Interviewer: The target is an imm11 family protein from Tepidibacter, possibly just one domain of it: MEYFLLKQDERYNDFPMIIDLFSKVDKRNINIENYKKLDDMMIFHVNASENSVFMDVLERQIYLISSGLKDLISKYEPNIIYKTVFLIDRVNKVQRKYFLPIFFEIDTLHESSEFNLDKSVIKKLVLDKNKIKDRKIFKINKGEKTQIVVSLDLAESILRRSFIGVKLEEVKVK

The starting minibinder is: NKKELQKKLIKRLKERLDKLDMTEKQKKKFMKKVAEEVKVFKDLTDEDSVKEFVEMFVSVAKLYIQ

The predicted pose of the binder on its target:
Amino acid sequence: MEYFLLKQDERYNDFPMIIDLFSKVDKRNINIENYKKLDDMMIFHVNASENSVFMDVLERQIYLISSGLKDLISKYEPNIIYKTVFLIDRVNKVQRKYFLPIFFEIDTLHESSEFNLDKSVIKKLVLDKNKIKDRKIFKINKGEKTQIVVSLDLAESILRRSFIGVKLEEVKVK
Amino acid sequence: NKKELQKKLIKRLKERLDKLDMTEKQKKKFMKKVAEEVKVFKDLTDEDSVKEFVEMFVSVAKLYIQ
Repeated sequence: MEYFLLKQDERYNDFPMIIDLFSKVDKRNINIENYKKLDDMMIFHVNASENSVFMDVLERQIYLISSGLKDLISKYEPNIIYKTVFLIDRVNKVQRKYFLPIFFEIDTLHESSEFNLDKSVIKKLVLDKNKIKDRKIFKINKGEKTQIVVSLDLAESILRRSFIGVKLEEVKVK
Repeated sequence: NKKELQKKLIKRLKERLDKLDMTEKQKKKFMKKVAEEVKVFKDLTDEDSVKEFVEMFVSVAKLYIQ
């Protein structure tokens, strides 16, 4: 079974960036153990231009997905907890609904994965197919950056739709 | 003054939301979040800014109930 990172497409250089993110949310609470400390609904103001693309995946600050992507993912994995996030560009009068997904922590890493000294960064990401089992979507349980993995069938389903600014990057599996 | 403008914003927004297809639970939850946001607004300074914020929150409320 092939697996892919679900990422923001870096070819899109002009996208919304949240203003004062850390004044409103402690990102250390974005996990299954602490998510109840987060509000169910969050409102963020963003810097954006008229040409900024509100992509279906935004990952540069916190990991956010569009409503359409959330609906698709929920068909494959209904047990993900979602926080509602509104992004507001006041200058250009744009408002968008996003979701912040909270995953249960599972270990899917193969022993050949490599990390920096304090394990905050995954230098070499290798998945263990026996630990993945039959899961269609999951979060990598190491590293500070949120990394979401999807199975081939979910990846193909994403590609068949008109999502914008989504990149699927194959992950090594052993 | 700022507190009076905040009260005006909240009142007008509630009137607008009463015309939307919102449950009482949705309305209470949304208005609680708006009240928290409005308290920290730095640029709520006049009637025009009240109008701007009301239209903005109505648009967000429509997204919330989708």

Designer: All structures and binding effects here are predictions, not measurements.

Interviewer: What does the first trial, V60P, do?

Designer: The binder is predicted to bind much more weakly. Its V60, in helix 3, rests against the target's F86, I88 and Q95. With proline, no reliable bound arrangement emerges, perhaps because proline disrupts the helix.

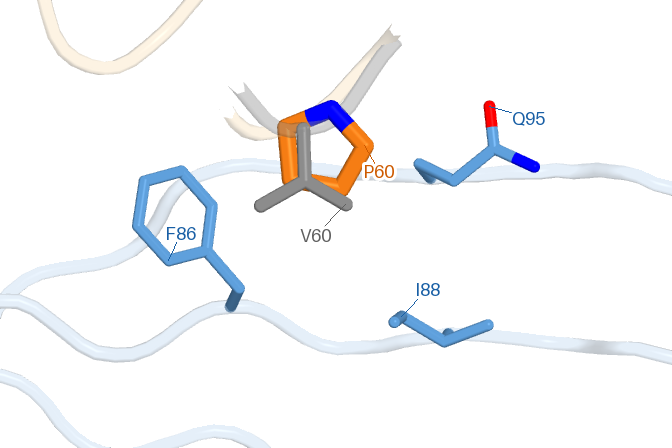
V60P beside target F86, I88 and Q95, with the old side chain gray, the new one orange and target residues blue. Dashes in these pictures mark polar contacts in a single prediction; the description keeps to bonds found in a majority of the models.

Interviewer: How about E36D, E37K, Y64L and Q66K together?

Designer: Predicted binding is far weaker, and the binder's placement becomes uncertain. Its E37 originally forms a salt bridge with target K24, so lysine could bring repulsion. Its Y64 also covers target M41 and F86, and no single change can be blamed.

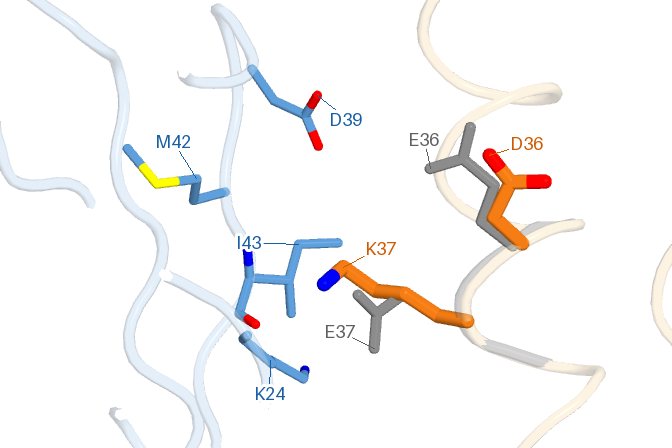
E37K and E36D, overlaid on the earlier pose, with target K24, D39, M42 and I43.

Interviewer: And F53Y, in helix 3?

Designer: This design is predicted to bind more tightly and becomes the current lead. Phenylalanine lies against target R90. Tyrosine keeps that contact, adds a hydrogen bond to R90 and reaches target H45. Its hydroxyl probably suits these polar neighbors.

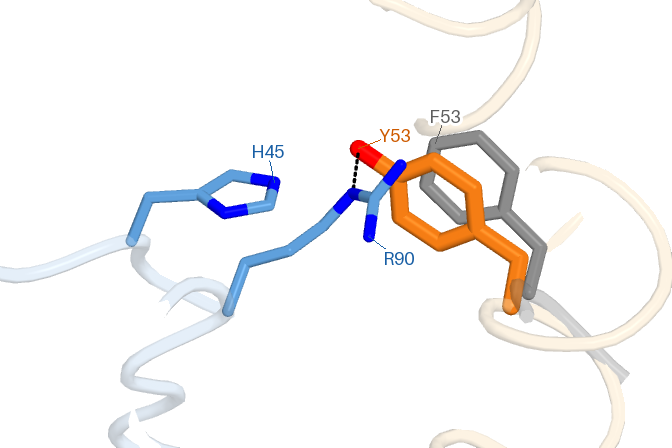
F53Y with target H45 and R90.

Interviewer: What happens with S59G?

Designer: It is predicted to bind more tightly than the current lead, which it replaces. Both residues only graze target Q95 from helix 3. Elsewhere, binder K33 gains a hydrogen bond to the backbone of target M41, and binder Y53 switches its hydrogen bond from R90 to H45. Losing the side chain may let the binder settle differently.

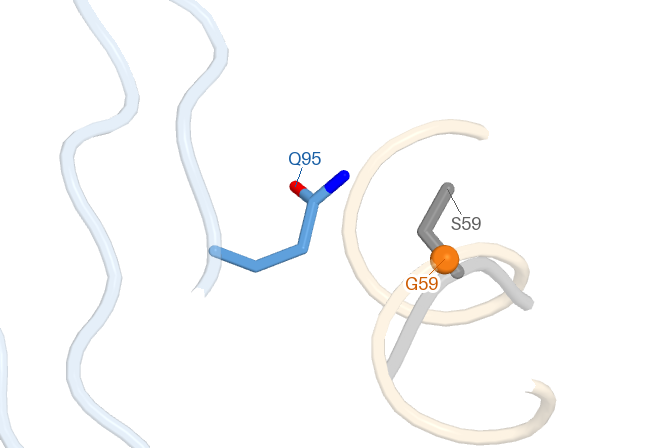
S59G with target Q95.

Interviewer: What about M56L, V60G, L63N and Q66V?

Designer: The variant is predicted to bind far more weakly, with no dependable pose. In the current lead, binder M56 touches target I88 and R90, while V60 and L63 cover target F86 and Q95. Glycine and asparagine probably strip away nonpolar contact, though the effects cannot be separated.

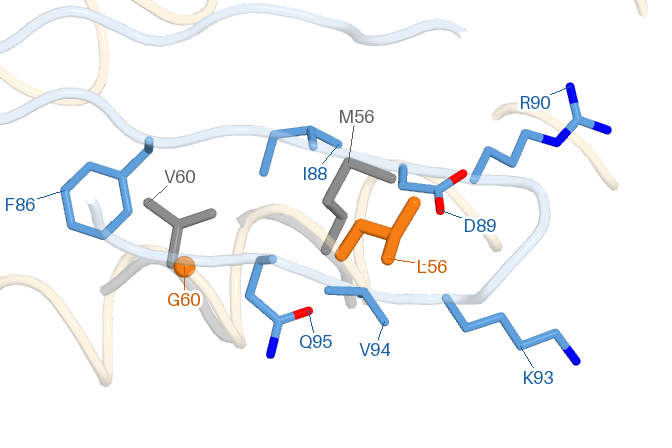
M56L and V60G with target F86, I88, D89, R90, K93, V94 and Q95.

Interviewer: And I10L, K14E, F41A and M56A?

Designer: Together they are predicted to tighten binding, and all carry into the current lead. Binder positions 10 and 14, in helix 1, make no lasting target contact. The loop change F41A gives up contact with target H45, and Y53 loses its hydrogen bond there. A56 retains target I88 but not R90, while binder F57 and V60 now reach I88. Alanine may allow a closer fit, but the credit belongs to the group.

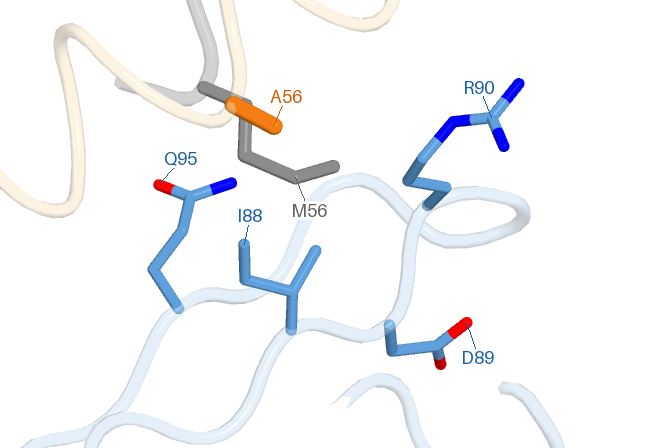
M56A with target I88, D89, R90 and Q95.

Interviewer: How does L63Q fare?

Designer: It is predicted to bind more weakly. Leucine, late in helix 3, nestles against target F86, Q95, R96 and K97. Glutamine adds hydrogen bonds to the backbone of Q95 and K97 but loses F86, suggesting that they cannot replace nonpolar packing.

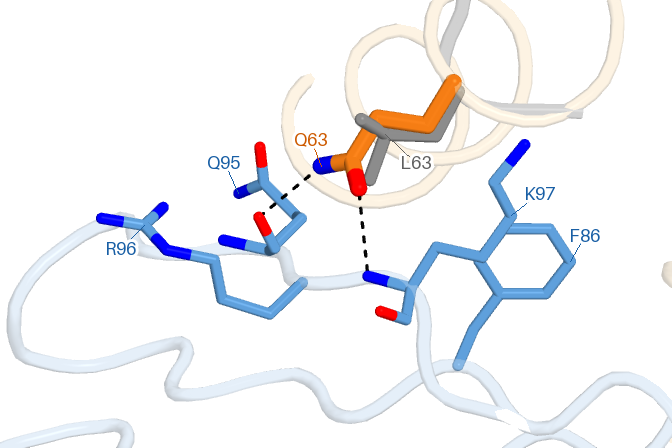
L63Q with target F86, Q95, R96 and K97.

Interviewer: What comes of E37Q, E52A, A56K and G59T?

Designer: Much weaker binding is predicted, with no trustworthy placement. The changes remove the charges that pair binder E37 with target K24 and binder E52 with target R90. They also put lysine where alanine meets the target's nonpolar I88. Any of these could contribute.

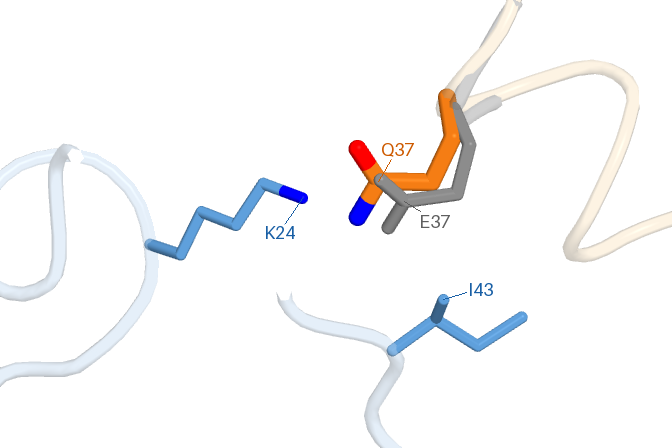
E37Q, overlaid on the earlier pose, with target K24 and I43.

Interviewer: What about L63Y?

Designer: The binder is predicted to bind far more weakly. Tyrosine touches the same target residues as leucine, but the backbone hydrogen bond to K97 gives way to one with Q95. The ring may fit awkwardly, though the contacts hardly explain so large a drop.

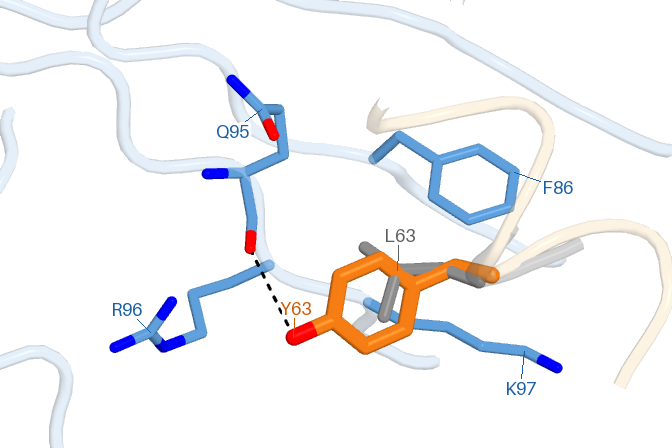
L63Y with target F86, Q95, R96 and K97.

Interviewer: And L63A?

Designer: With alanine, it is predicted to bind more weakly. Contact with target F86 and the backbone hydrogen bond to K97 survive, but packing against Q95, R96 and K97 goes. Alanine seems too short to fill the site.

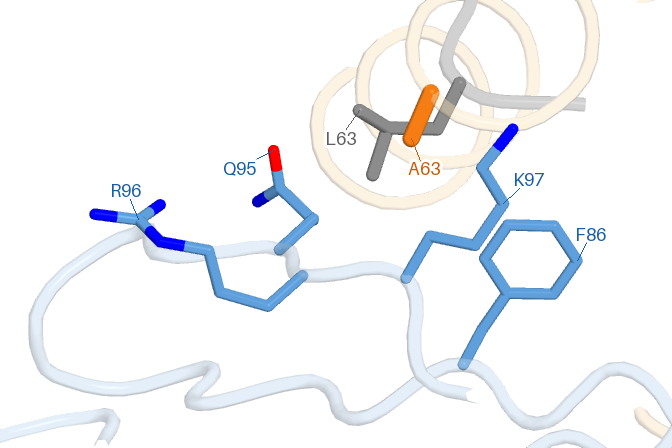
L63A with target F86, Q95, R96 and K97.

Interviewer: What do K8L, K11E, L20M and E36Q do?

Designer: Predicted binding is about the same, so the current lead stays. Binder positions 8, 11 and 20 have no persistent target contact before or after. E36Q, in helix 2, removes a negative charge near the target's negative D39, with no evident benefit in this combination.

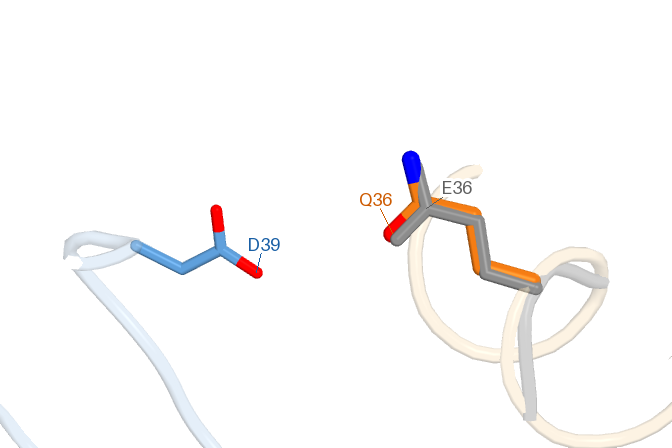
E36Q with target D39.

Interviewer: How about L63I?

Designer: That design is predicted to bind more weakly. Isoleucine keeps target F86, Q95 and K97 but loses R96 and the backbone hydrogen bond to K97. Binder F30 also leaves target M41, while binder K42 gains a salt bridge with target D20. Since isoleucine matches leucine in size, shape appears to matter.

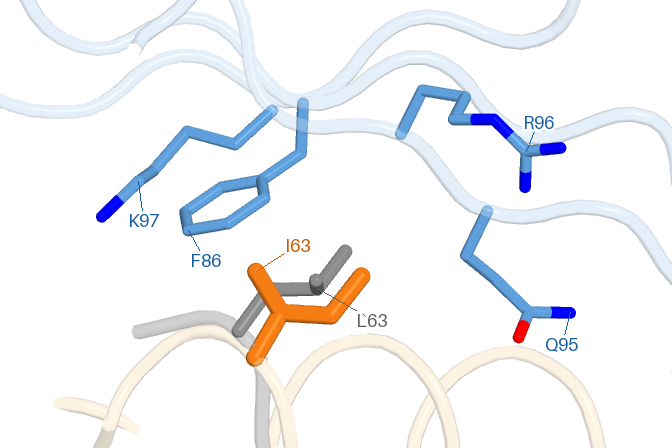
L63I with target F86, Q95, R96 and K97.

Interviewer: And V60S?

Designer: The prediction is much weaker binding, without a convincing pose. Valine sits against target F86, I88 and Q95. Serine is smaller and polar, so it probably covers that largely nonpolar patch poorly.

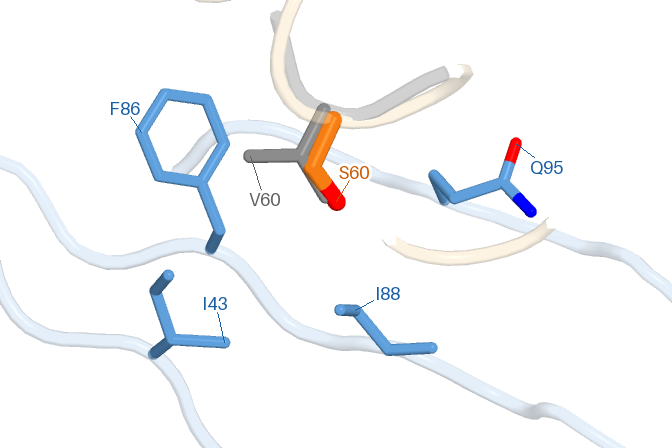
V60S with target I43, F86, I88 and Q95.

Interviewer: What does K33W do, in helix 2?

Designer: It is predicted to bind far more weakly. Lysine lies along target M41 and I43, forms a salt bridge with D39 and hydrogen-bonds to the M41 backbone. Tryptophan additionally reaches target M42 and F86 but loses both polar links. Binder F30 and F57 also lose contact with target M41 and I88, respectively, so bulk may disturb the fit.

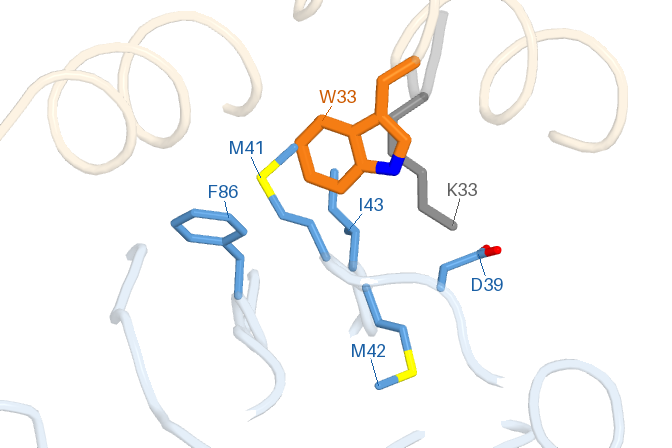
K33W with target D39, M41, M42, I43 and F86.

Interviewer: What about F30V, E52W, A56S and V60W?

Designer: Far weaker binding is predicted, and no pose is reliable. Binder F30, which touches target M41, shrinks, and the charge paired with target R90 disappears. Serine adds polarity beside target I88, and tryptophan at 60 may crowd that patch. Their separate effects are unknown.

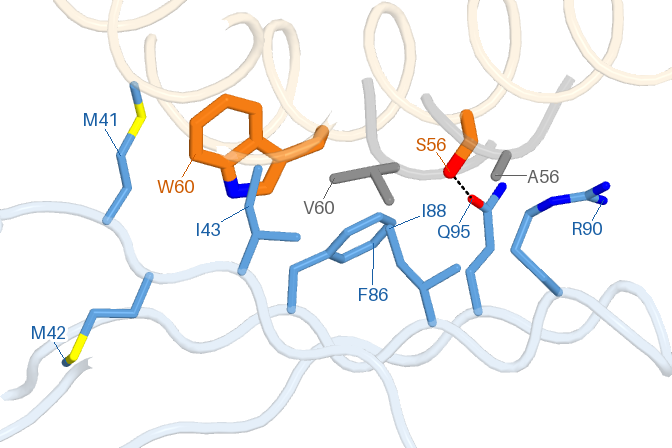
V60W and A56S with target M41, M42, I43, F86, I88, R90 and Q95.

Interviewer: And K29E, E52A, G59H and Y64G?

Designer: This variant is predicted to bind much more weakly. Binder position 29 only brushes the target either way. A52 loses the salt bridge to target R90, and G64 gives up tyrosine's packing on target M41 and F86. New hydrogen bonds, from binder H59 to target Q95 and binder E37 to target H45, apparently fail to compensate.

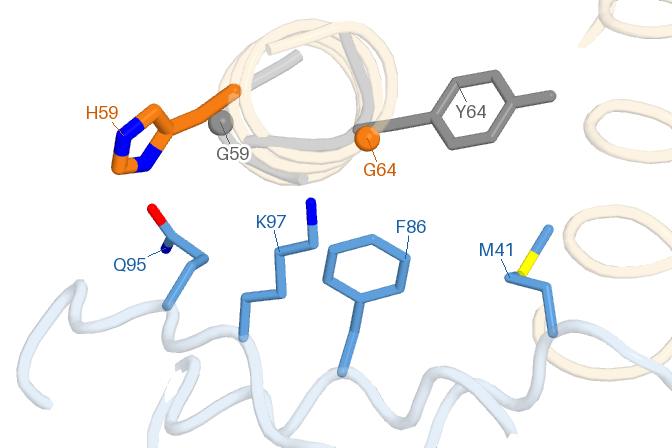
Y64G and G59H with target M41, F86, Q95 and K97.

Interviewer: Which design is best overall?

Designer: The one carrying I10L, K14E, F41A, F53Y, M56A and S59G. It is predicted to bind much more tightly than the start, with a confidently modelled interface. Its sequence is: NKKELQKKLLKRLEERLDKLDMTEKQKKKFMKKVAEEVKVAKDLTDEDSVKEYVEAFVGVAKLYIQ

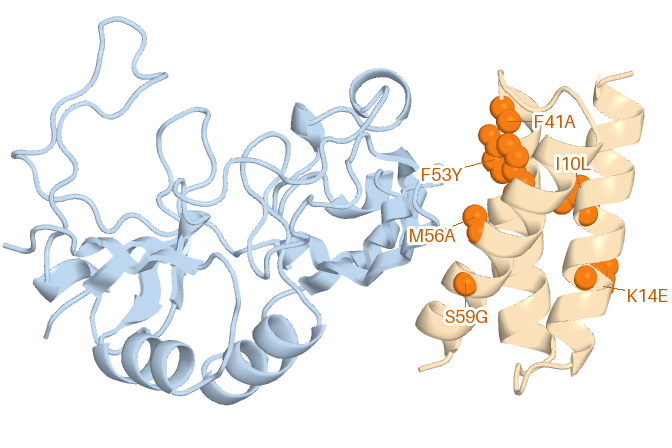
The final complex, with the target pale blue, the binder pale orange and side chains that differ from the start as orange spheres.

Interviewer: What does this target want from a binder?

Designer: The predictions favor well-fitted nonpolar side chains over the target's strands: binder V60 and L63 against F86 and Q95, F57 against I43 and I88, and F30 and Y64 against M41. They also favor tyrosine at binder position 53, beside target H45 and R90, and glycine at 59. Alanine suits 56, though that evidence comes from a combination.

Around that patch, the favored design pairs charges: binder K33 with target D39, E37 with K24, and D43 and E52 with R90. Of these, only K33 is changed on its own.

The predictions argue against proline or serine at binder position 60, tryptophan at 33, and replacing L63 with something smaller, aromatic, polar or differently branched. Extra contacts do not seem to pay when they cost the existing fit.